Reading the interface between a nanobody and a Bacilli transcriptional regulator

The target is a transcriptional regulator from Bacilli, or possibly one domain of it: MQGDGTLKKRYDYLDNEEQVLEKKVQEMQARLDFLRFKKWYYKTSVEAGTEAIHFTPGTNFVDPTTHDQYKEKLRETSDIHDLIDL

The starting binder is a nanobody, numbered sequentially rather than by an antibody scheme: QVQLVESGGGPVEAGGSLRLSCAASGRTSSNYVMAWFRQAPGKEREFLSVLLVSTGLSSIADSVKGRFTMSRDPAKITVYLQMNGLKPEDTAVYYCAARRVGYGYPASDPEKYDDWGQGTQVTVSS

Here is the predicted structure of the unmutated complex.
């Protein structure tokens, strides 16, 4: 007897597939967010004529606060493409 | 076109400090790069620092890092060069320069800056 006995099993399958898909969407959004940060980083470097505007003073490595600086500018921006596009 | 006026130069004893200012007038836009250069007698113009106005982020040339810092007034297009631990070798005319953004020109190339101030003299005595 198959009928209504399979309905919960079918629901549980779809519920699991929804959770898997949500996780994939979150992962792809995180990748897009990081790519957008990198676009801002290199856009501003091109504009200044040097990547060194992003370095910890006295060093050749990126300041640990650079991502936070990007996020601050992002909060002030109504169209992200004004911030990240050349 | 941006008009630039430097101020804050003058005589100072070795080990002292000065803060130079560069006030920009004319077009008021965040689409500018501002820089400090200096020129000692008989020498070529030396790049000191660059600031991207849109971000307020800056970089200082290796020859003066640890002693000089560049900053801006967020309320207006004014940039500063804070100079500490001054040495007789820092004696020069200090120039503010500006250019528009977006072309990938090296920050240190004085020929790529469109607007220049008249300069302010800094003289460091021993």
């Amino acid at each position: 007897m198959q009928g209504d006995g399979t309905l919960k099993k079918r629901y549980d399958y779809l519920d699991n597939e929804e959770q898997v898909l949500e996780k994939k969407v979150q992962e792809m959004q995180a990748r897009l967010d990081f790519l957008r940060f990198k676009k801002w980083y290199y856009k501003t470097s091109v504009e200044a004529g040097t990547e060194a505007i992003h370095f910890t003073p006295g060093t050749n490595f990126v300041d640990p606060t650079t991502h936070d600086q990007y996020k601050e500018k992002l909060r002030e921006t109504s169209d992200i493409h004004d911030l990240i596009d050349l | 076109q941006v008009q630039l006026v430097e101020s804050g130069g003058g005589p100072v004893e070795a080990g002292g400090s000065l803060r130079l200012s560069c006030a920009a007038s004319g077009r008021t836009s965040s689409n500018y790069v501002m820089a400090w250069f200096r020129q000692a007698p008989g020498k070529e113009r030396e790049f000191l620092s660059v600031l991207l106005v849109s971000t307020g982020l800056s970089s200082i040339a290796d020859s003066v890092k640890g002693r000089f810092t560049m900053s801006r007034d967020p309320a207006k297009i004014t940039v500063y060069l804070q100079m500490n631990g001054l040495k007789p070798e820092d004696t020069a005319v200090y120039y503010c320069a500006a250019r528009r953004v977006g072309y990938g020109y090296p920050a240190s190339d004085p020929e790529k800056y469109d607007d220049w101030g008249q300069g302010t003299q800094v003289t460091v005595s021993s």

All structures and binding outcomes here are computed, not measured.

The binder's CDR2 lies against target helices, with L52 on T44, E47 and A48, T55 on T44, L57 on W40, and S59 on A52 and I53. From CDR3, R99 hydrogen-bonds to the target backbone at E47 and A48, V101 rests on target E47, and A107 meets the target loop at G49 and T50. In the framework, K65 touches target G58, and R72 sits near the like charge of target K73. Each variant makes its replacements in the running best, initially this design.

S59 in CDR2 rests on target A52 and I53. Does S59A leave predicted binding better or worse? Better, and the replacement is kept. Alanine holds both contacts, and binder L57 now reaches target I53. This nonpolar patch probably suits a methyl group better than a hydroxyl.

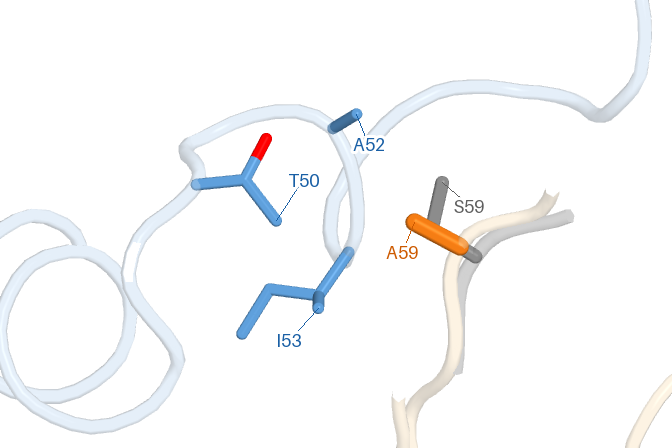
S59A beside target T50, A52 and I53, with the old side chain gray, the new one orange and target residues blue. Only one of the repeated predictions is pictured each time, with dashes for its possible hydrogen bonds; the text goes by what most predictions agree on, which may be fewer bonds.

S54 in CDR2 hydrogen-bonds through its backbone to target K73. Is S54N expected to increase affinity? No, a decrease is expected. Asparagine only grazes K73, and binder T55 leaves target T44, although L57 picks up target W40. The larger side chain may shift the loop.

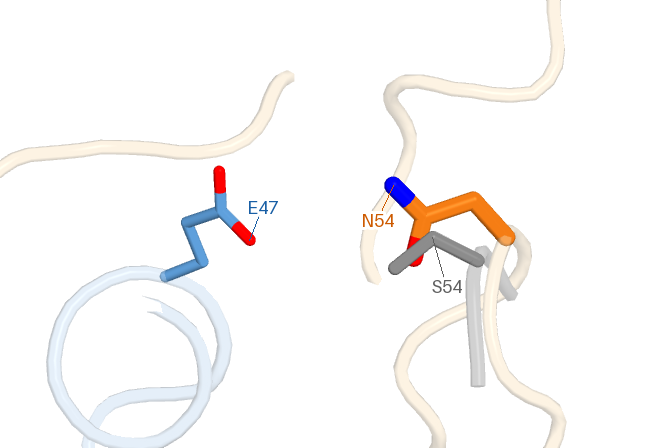
S54N with target E47.

A107 in CDR3 touches target G49 and T50 and shares a backbone hydrogen bond with G49. How does predicted binding shift, if at all, with A107P? It hardly shifts, so alanine stays. Proline keeps the packing but has no amide hydrogen to donate. That bond goes, as does R99's bond to target E47, but a new backbone bond from binder G104 to target V46 may compensate.

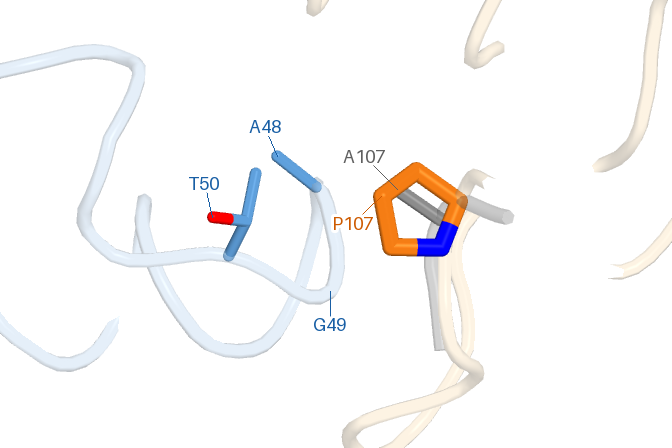
A107P with target A48, G49 and T50.

A59 lies on target A52 and I53, and Y103 in CDR3 on target L86. Up, down or flat: predicted binding after A59L with Y103L? Sharply down. The model cannot place this variant reliably, so there are no contacts to read. Leucine may be too large for position 59, but the two effects cannot be separated.

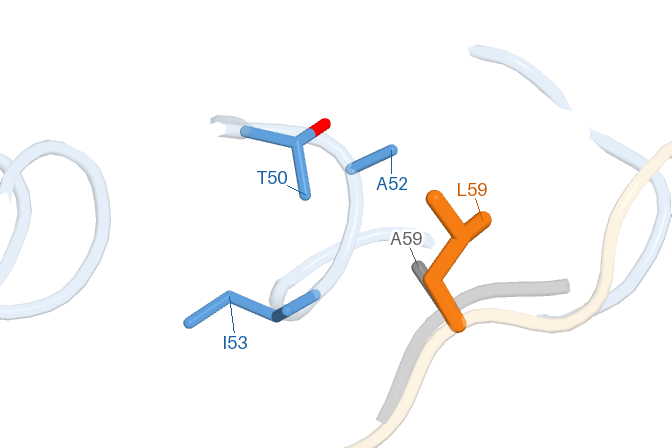
A59L with target T50, A52 and I53.

S58 in CDR2 only brushes target A52 and I53, while Y103 touches target L86. With S58A and Y103M, would you predict a stronger or weaker binder? Neither, and the pair is dropped. Alanine remains just as marginal and methionine finds no lasting partner, which suggests that the L86 contact contributes little.

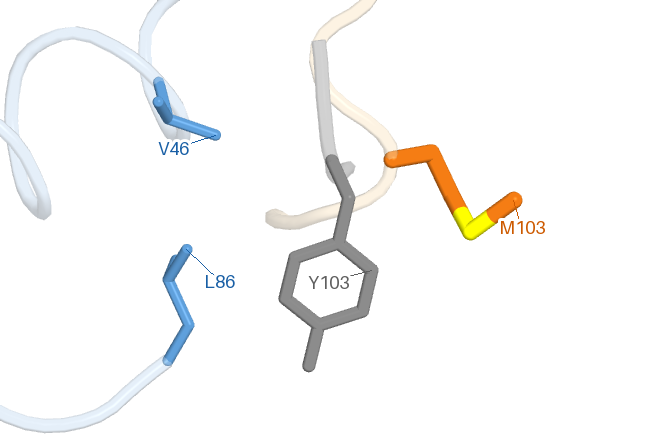
Y103M with target V46 and L86.

L57 rests on target I53, and Y105 in CDR3 skims target A48 and G49. Do L57N and Y105R leave predicted binding better or worse? It looks about equal, so neither is kept. Asparagine still touches I53 and adds hydrogen bonds to its backbone and to target H54 and Q69, while arginine stays peripheral. The contacts do not explain why the extra bonds bring no net gain.

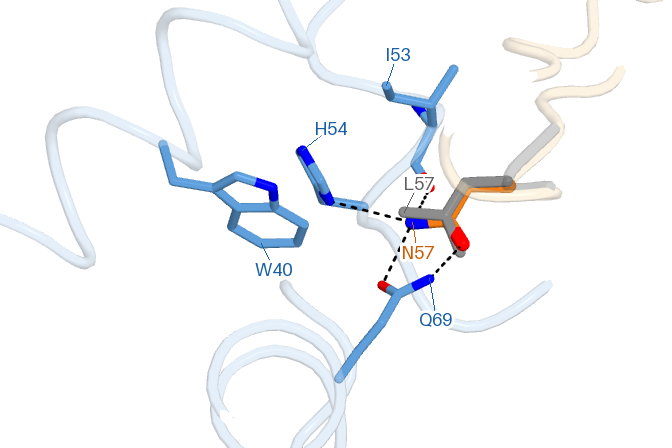
L57N with target W40, I53, H54 and Q69.

With L57 still on target I53, is L57W expected to increase affinity? No, a large decrease is expected. No trustworthy arrangement of the complex emerges. The broad, rigid indole ring probably cannot fit here.

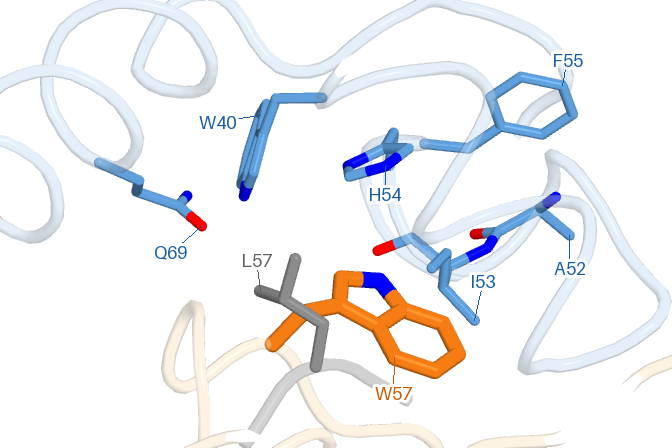
L57W among target W40, A52, I53, H54, F55 and Q69.

L57 touches target I53, and its neighbor S58 lies just within reach of target A52 and I53. How does predicted binding shift with L57N and S58Y? It shifts upward, and both are carried forward. Asparagine again bonds to the I53 backbone and to target H54 and Q69, and tyrosine settles on target P57. Binder T55 trades its contact with target T44 for a backbone bond to Q69. Aromatic rings pack well against proline, so tyrosine plausibly helps, though it is never tested alone.

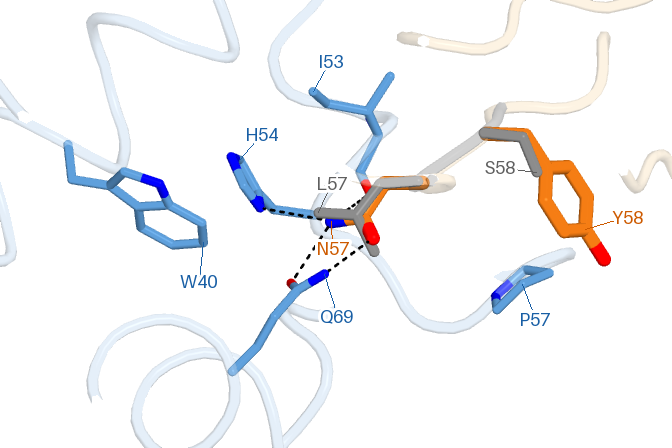
L57N and S58Y with target W40, I53, H54, P57 and Q69.

S54 still makes its backbone bond to target K73. Up, down or flat: predicted binding after S54Y? Down. Tyrosine packs against target E47 and hydrogen-bonds to it, but the K73 bond disappears, along with those from T55 to target Q69 and from N57 to target H54. Accommodating the ring seems to cost the loop more than it gains.

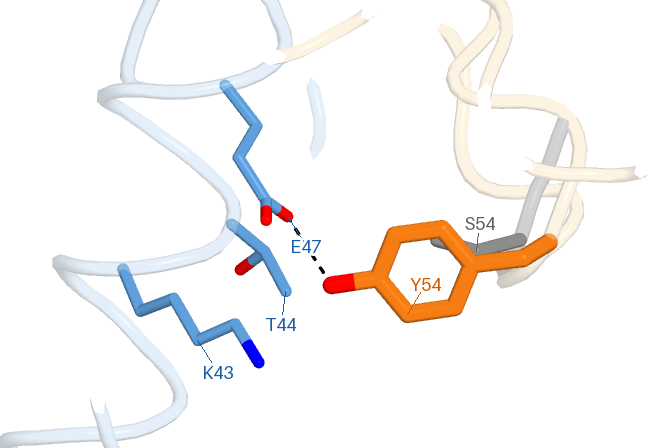
S54Y with target K43, T44 and E47.

T55 in CDR2 bonds through its backbone to target Q69, and Y103 now only grazes target V46. With T55I and Y103R, would you predict a stronger or weaker binder? Stronger, and both join the running best. Isoleucine keeps the Q69 bond and nestles against target W40, T44 and K73, while binder K65 gains a bond to the backbone of target T59. Arginine has no consistent contact. The added nonpolar packing is the likelier cause, but this pair does not isolate it.

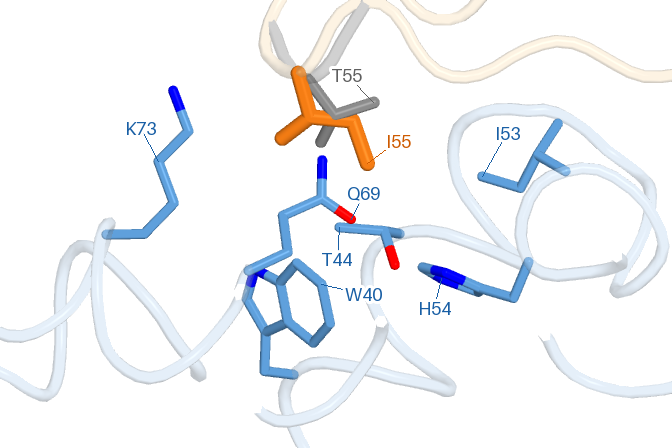
T55I with target W40, T44, I53, H54, Q69 and K73.

L52 in CDR2 spans target T44, E47 and I53, and S54 bonds to target K73. Do L52V and S54N leave predicted binding better or worse? Much worse. Valine touches only target A48, and K65 loses its bond to target T59, although asparagine retains the K73 bond this time. Valine may be too short to span the site, but S54N was unfavorable alone and may share the blame.

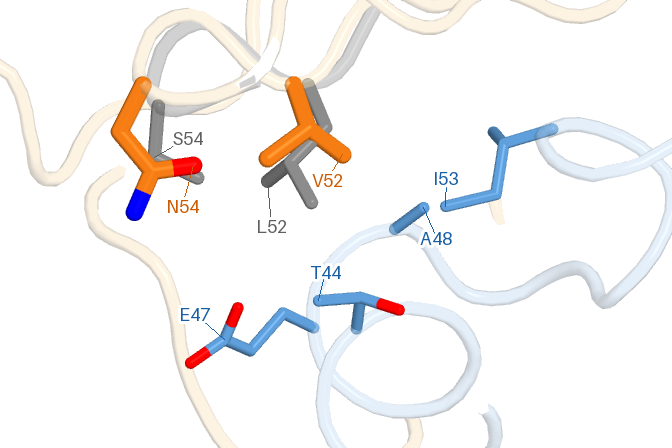
L52V and S54N with target T44, E47, A48 and I53.

N31 in CDR1 has no regular partner on the target. Is N31S expected to increase affinity? No real change is expected, and N31 stays. Serine finds no partner either, so the position appears to lie outside the interface.

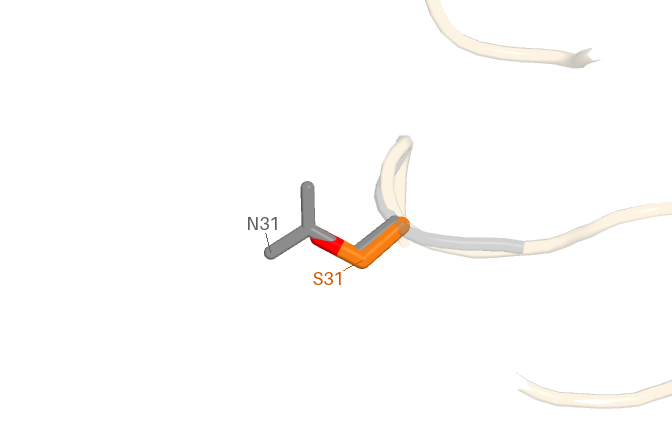
N31S, with no target residue near enough to draw.

N57 touches target I53 and bonds to its backbone and to target H54 and Q69. How does predicted binding shift with N57L? It shifts downward. Leucine packs on I53 and Q69 but its side chain cannot hydrogen-bond, and binder I55 also loses its bond to Q69. In this setting the polar network appears to matter, which suggests that asparagine contributed to the gain made alongside S58Y.

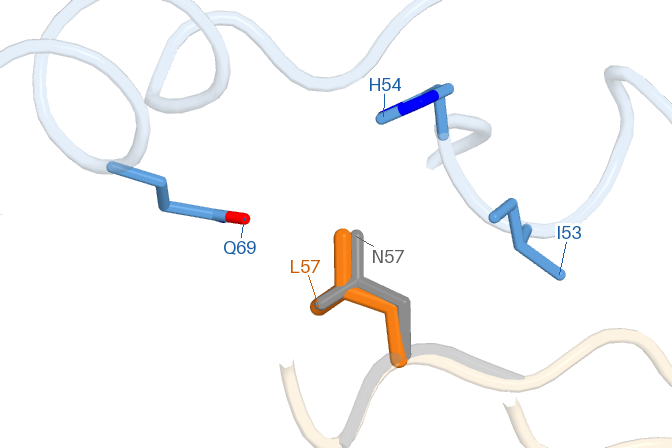
N57L with target I53, H54 and Q69.

N31 sits clear of the target, and G104 in CDR3 just brushes target V46. Up, down or flat: predicted binding after N31S with G104F? Flat, so both are left behind. Serine stays out of contact, while phenylalanine lies against target V46 and G49. This extra packing may be too peripheral to count.

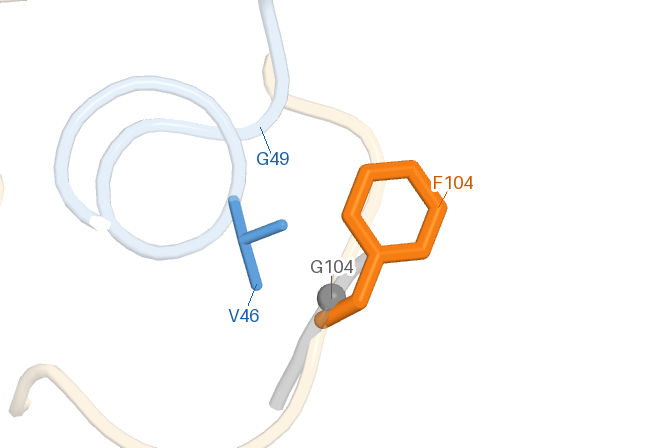
G104F with target V46 and G49.

N57 bonds to target I53, H54 and Q69, and A107 holds target G49 and T50. With N57V and A107L, would you predict a stronger or weaker binder? Far weaker. The model finds no dependable placement. Valine cannot make asparagine's side-chain bonds and leucine may crowd the target loop, so either or both could be responsible.

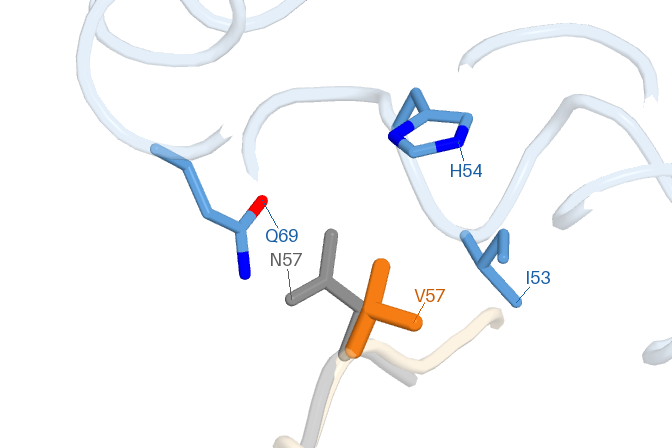
N57V, laid onto the earlier design's pose, with target I53, H54 and Q69.

I55 touches target W40, T44 and K73 and bonds to target Q69, while A59 rests on target A52 and I53. Do I55V and A59S leave predicted binding better or worse? Worse. Valine keeps W40 and T44 but loses K73 and Q69, serine keeps alanine's contacts, and K65's bond to target T59 goes. Serine was already the poorer choice at 59, so the cost of shortening isoleucine is uncertain.

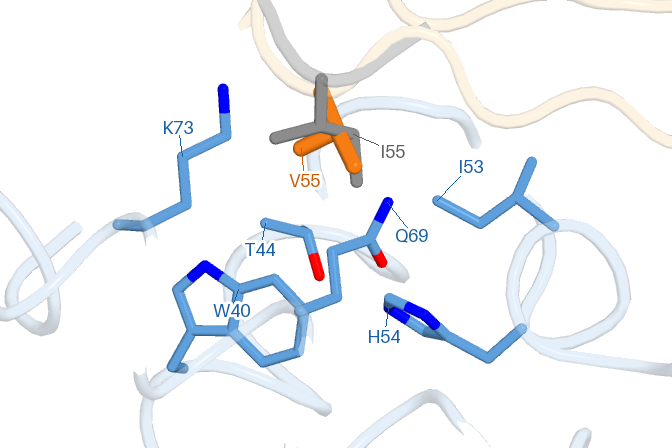
I55V with target W40, T44, I53, H54, Q69 and K73.

S54 bonds to target K73, and A107 both bonds to target G49 and packs on G49 and T50. Are S54L and A107G expected to increase affinity? No, a large decrease is expected. Leucine scarcely reaches K73, and glycine keeps the backbone bond but loses the packing. Binder I55 also leaves target W40, and K65 lets go of target T59. Crowding at 54 would fit the earlier variants, though the missing methyl at 107 may add to the loss.

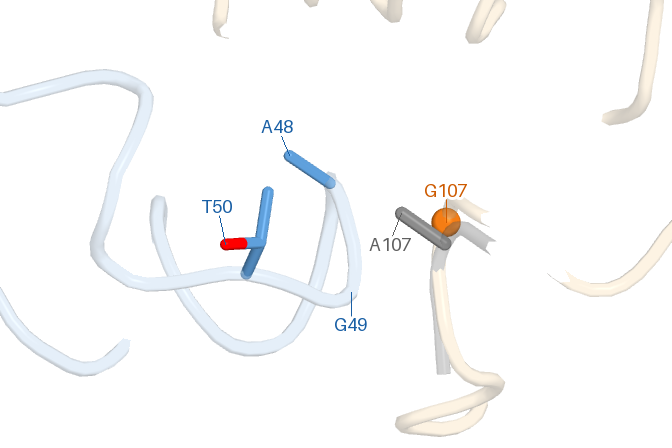
A107G with target A48, G49 and T50.

G104 lies at the edge of target V46. How does predicted binding shift with G104F alone? It stays about level, and glycine remains. The ring again covers target V46 and G49, so this spot seems to tolerate bulk without rewarding it.

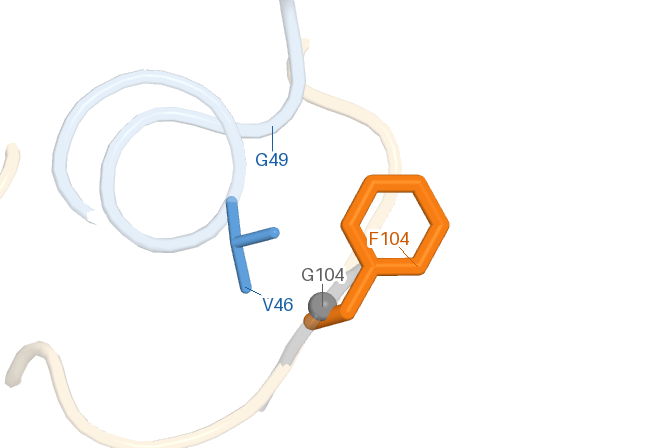
G104F with target V46 and G49.

N57 still bonds to target I53, H54 and Q69. Up, down or flat: predicted binding after N57R? Flat, so asparagine stays. Arginine packs along target I53, H54, T66 and Q69 and hydrogen-bonds to target T65 and Q69. Meanwhile binder I55 loses target K73, and binder K65 loses its bond to target T59. A long, flexible polar side chain apparently builds an alternative network, with gains and losses balancing.

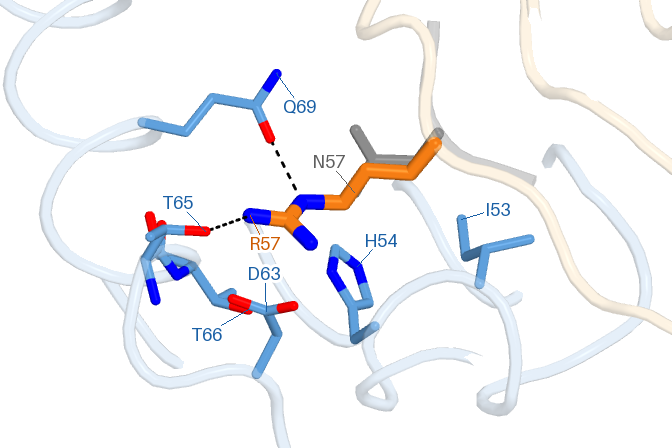
N57R with target I53, H54, D63, T65, T66 and Q69.

The overall best carries T55I, L57N, S58Y, S59A and Y103R: QVQLVESGGGPVEAGGSLRLSCAASGRTSSNYVMAWFRQAPGKEREFLSVLLVSIGNYAIADSVKGRFTMSRDPAKITVYLQMNGLKPEDTAVYYCAARRVGRGYPASDPEKYDDWGQGTQVTVSS

It is predicted to bind far better than the starting design, with moderate confidence in the modelled interface.

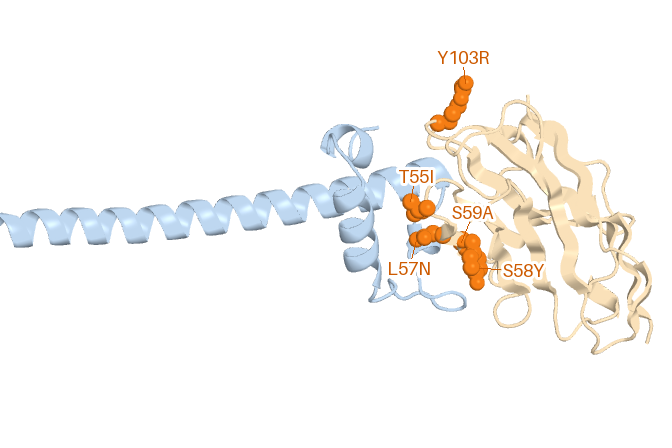
The final complex, with the target pale blue, the binder pale orange and side chains that differ from the start as orange spheres.

The predictions favor a binder that grips this target mainly through CDR2. They favor nonpolar side chains of leucine or isoleucine size at 52, across target T44, E47 and I53, and at 55, against target W40, T44 and K73, although both preferences come from paired replacements. Position 57 does best with a polar side chain, asparagine or arginine, that can hydrogen-bond around target Q69. The favored design also sets tyrosine at 58 on target P57, alanine at 59 on target A52 and I53, and a small serine at 54 beside target K73.

Around that core, binder K65 engages the target loop at G58, T59 and N60, R99 and V101 hold the helix end at target E47 and A48, and a compact alanine or proline at 107 meets target G49 and T50. The predictions argue against larger residues at 54, tryptophan or leucine at 57 and serine at 59, and less certainly against leucine at 59 and leucine or glycine at 107. They show no clear gain from the replacements at 31 or 103 to 105.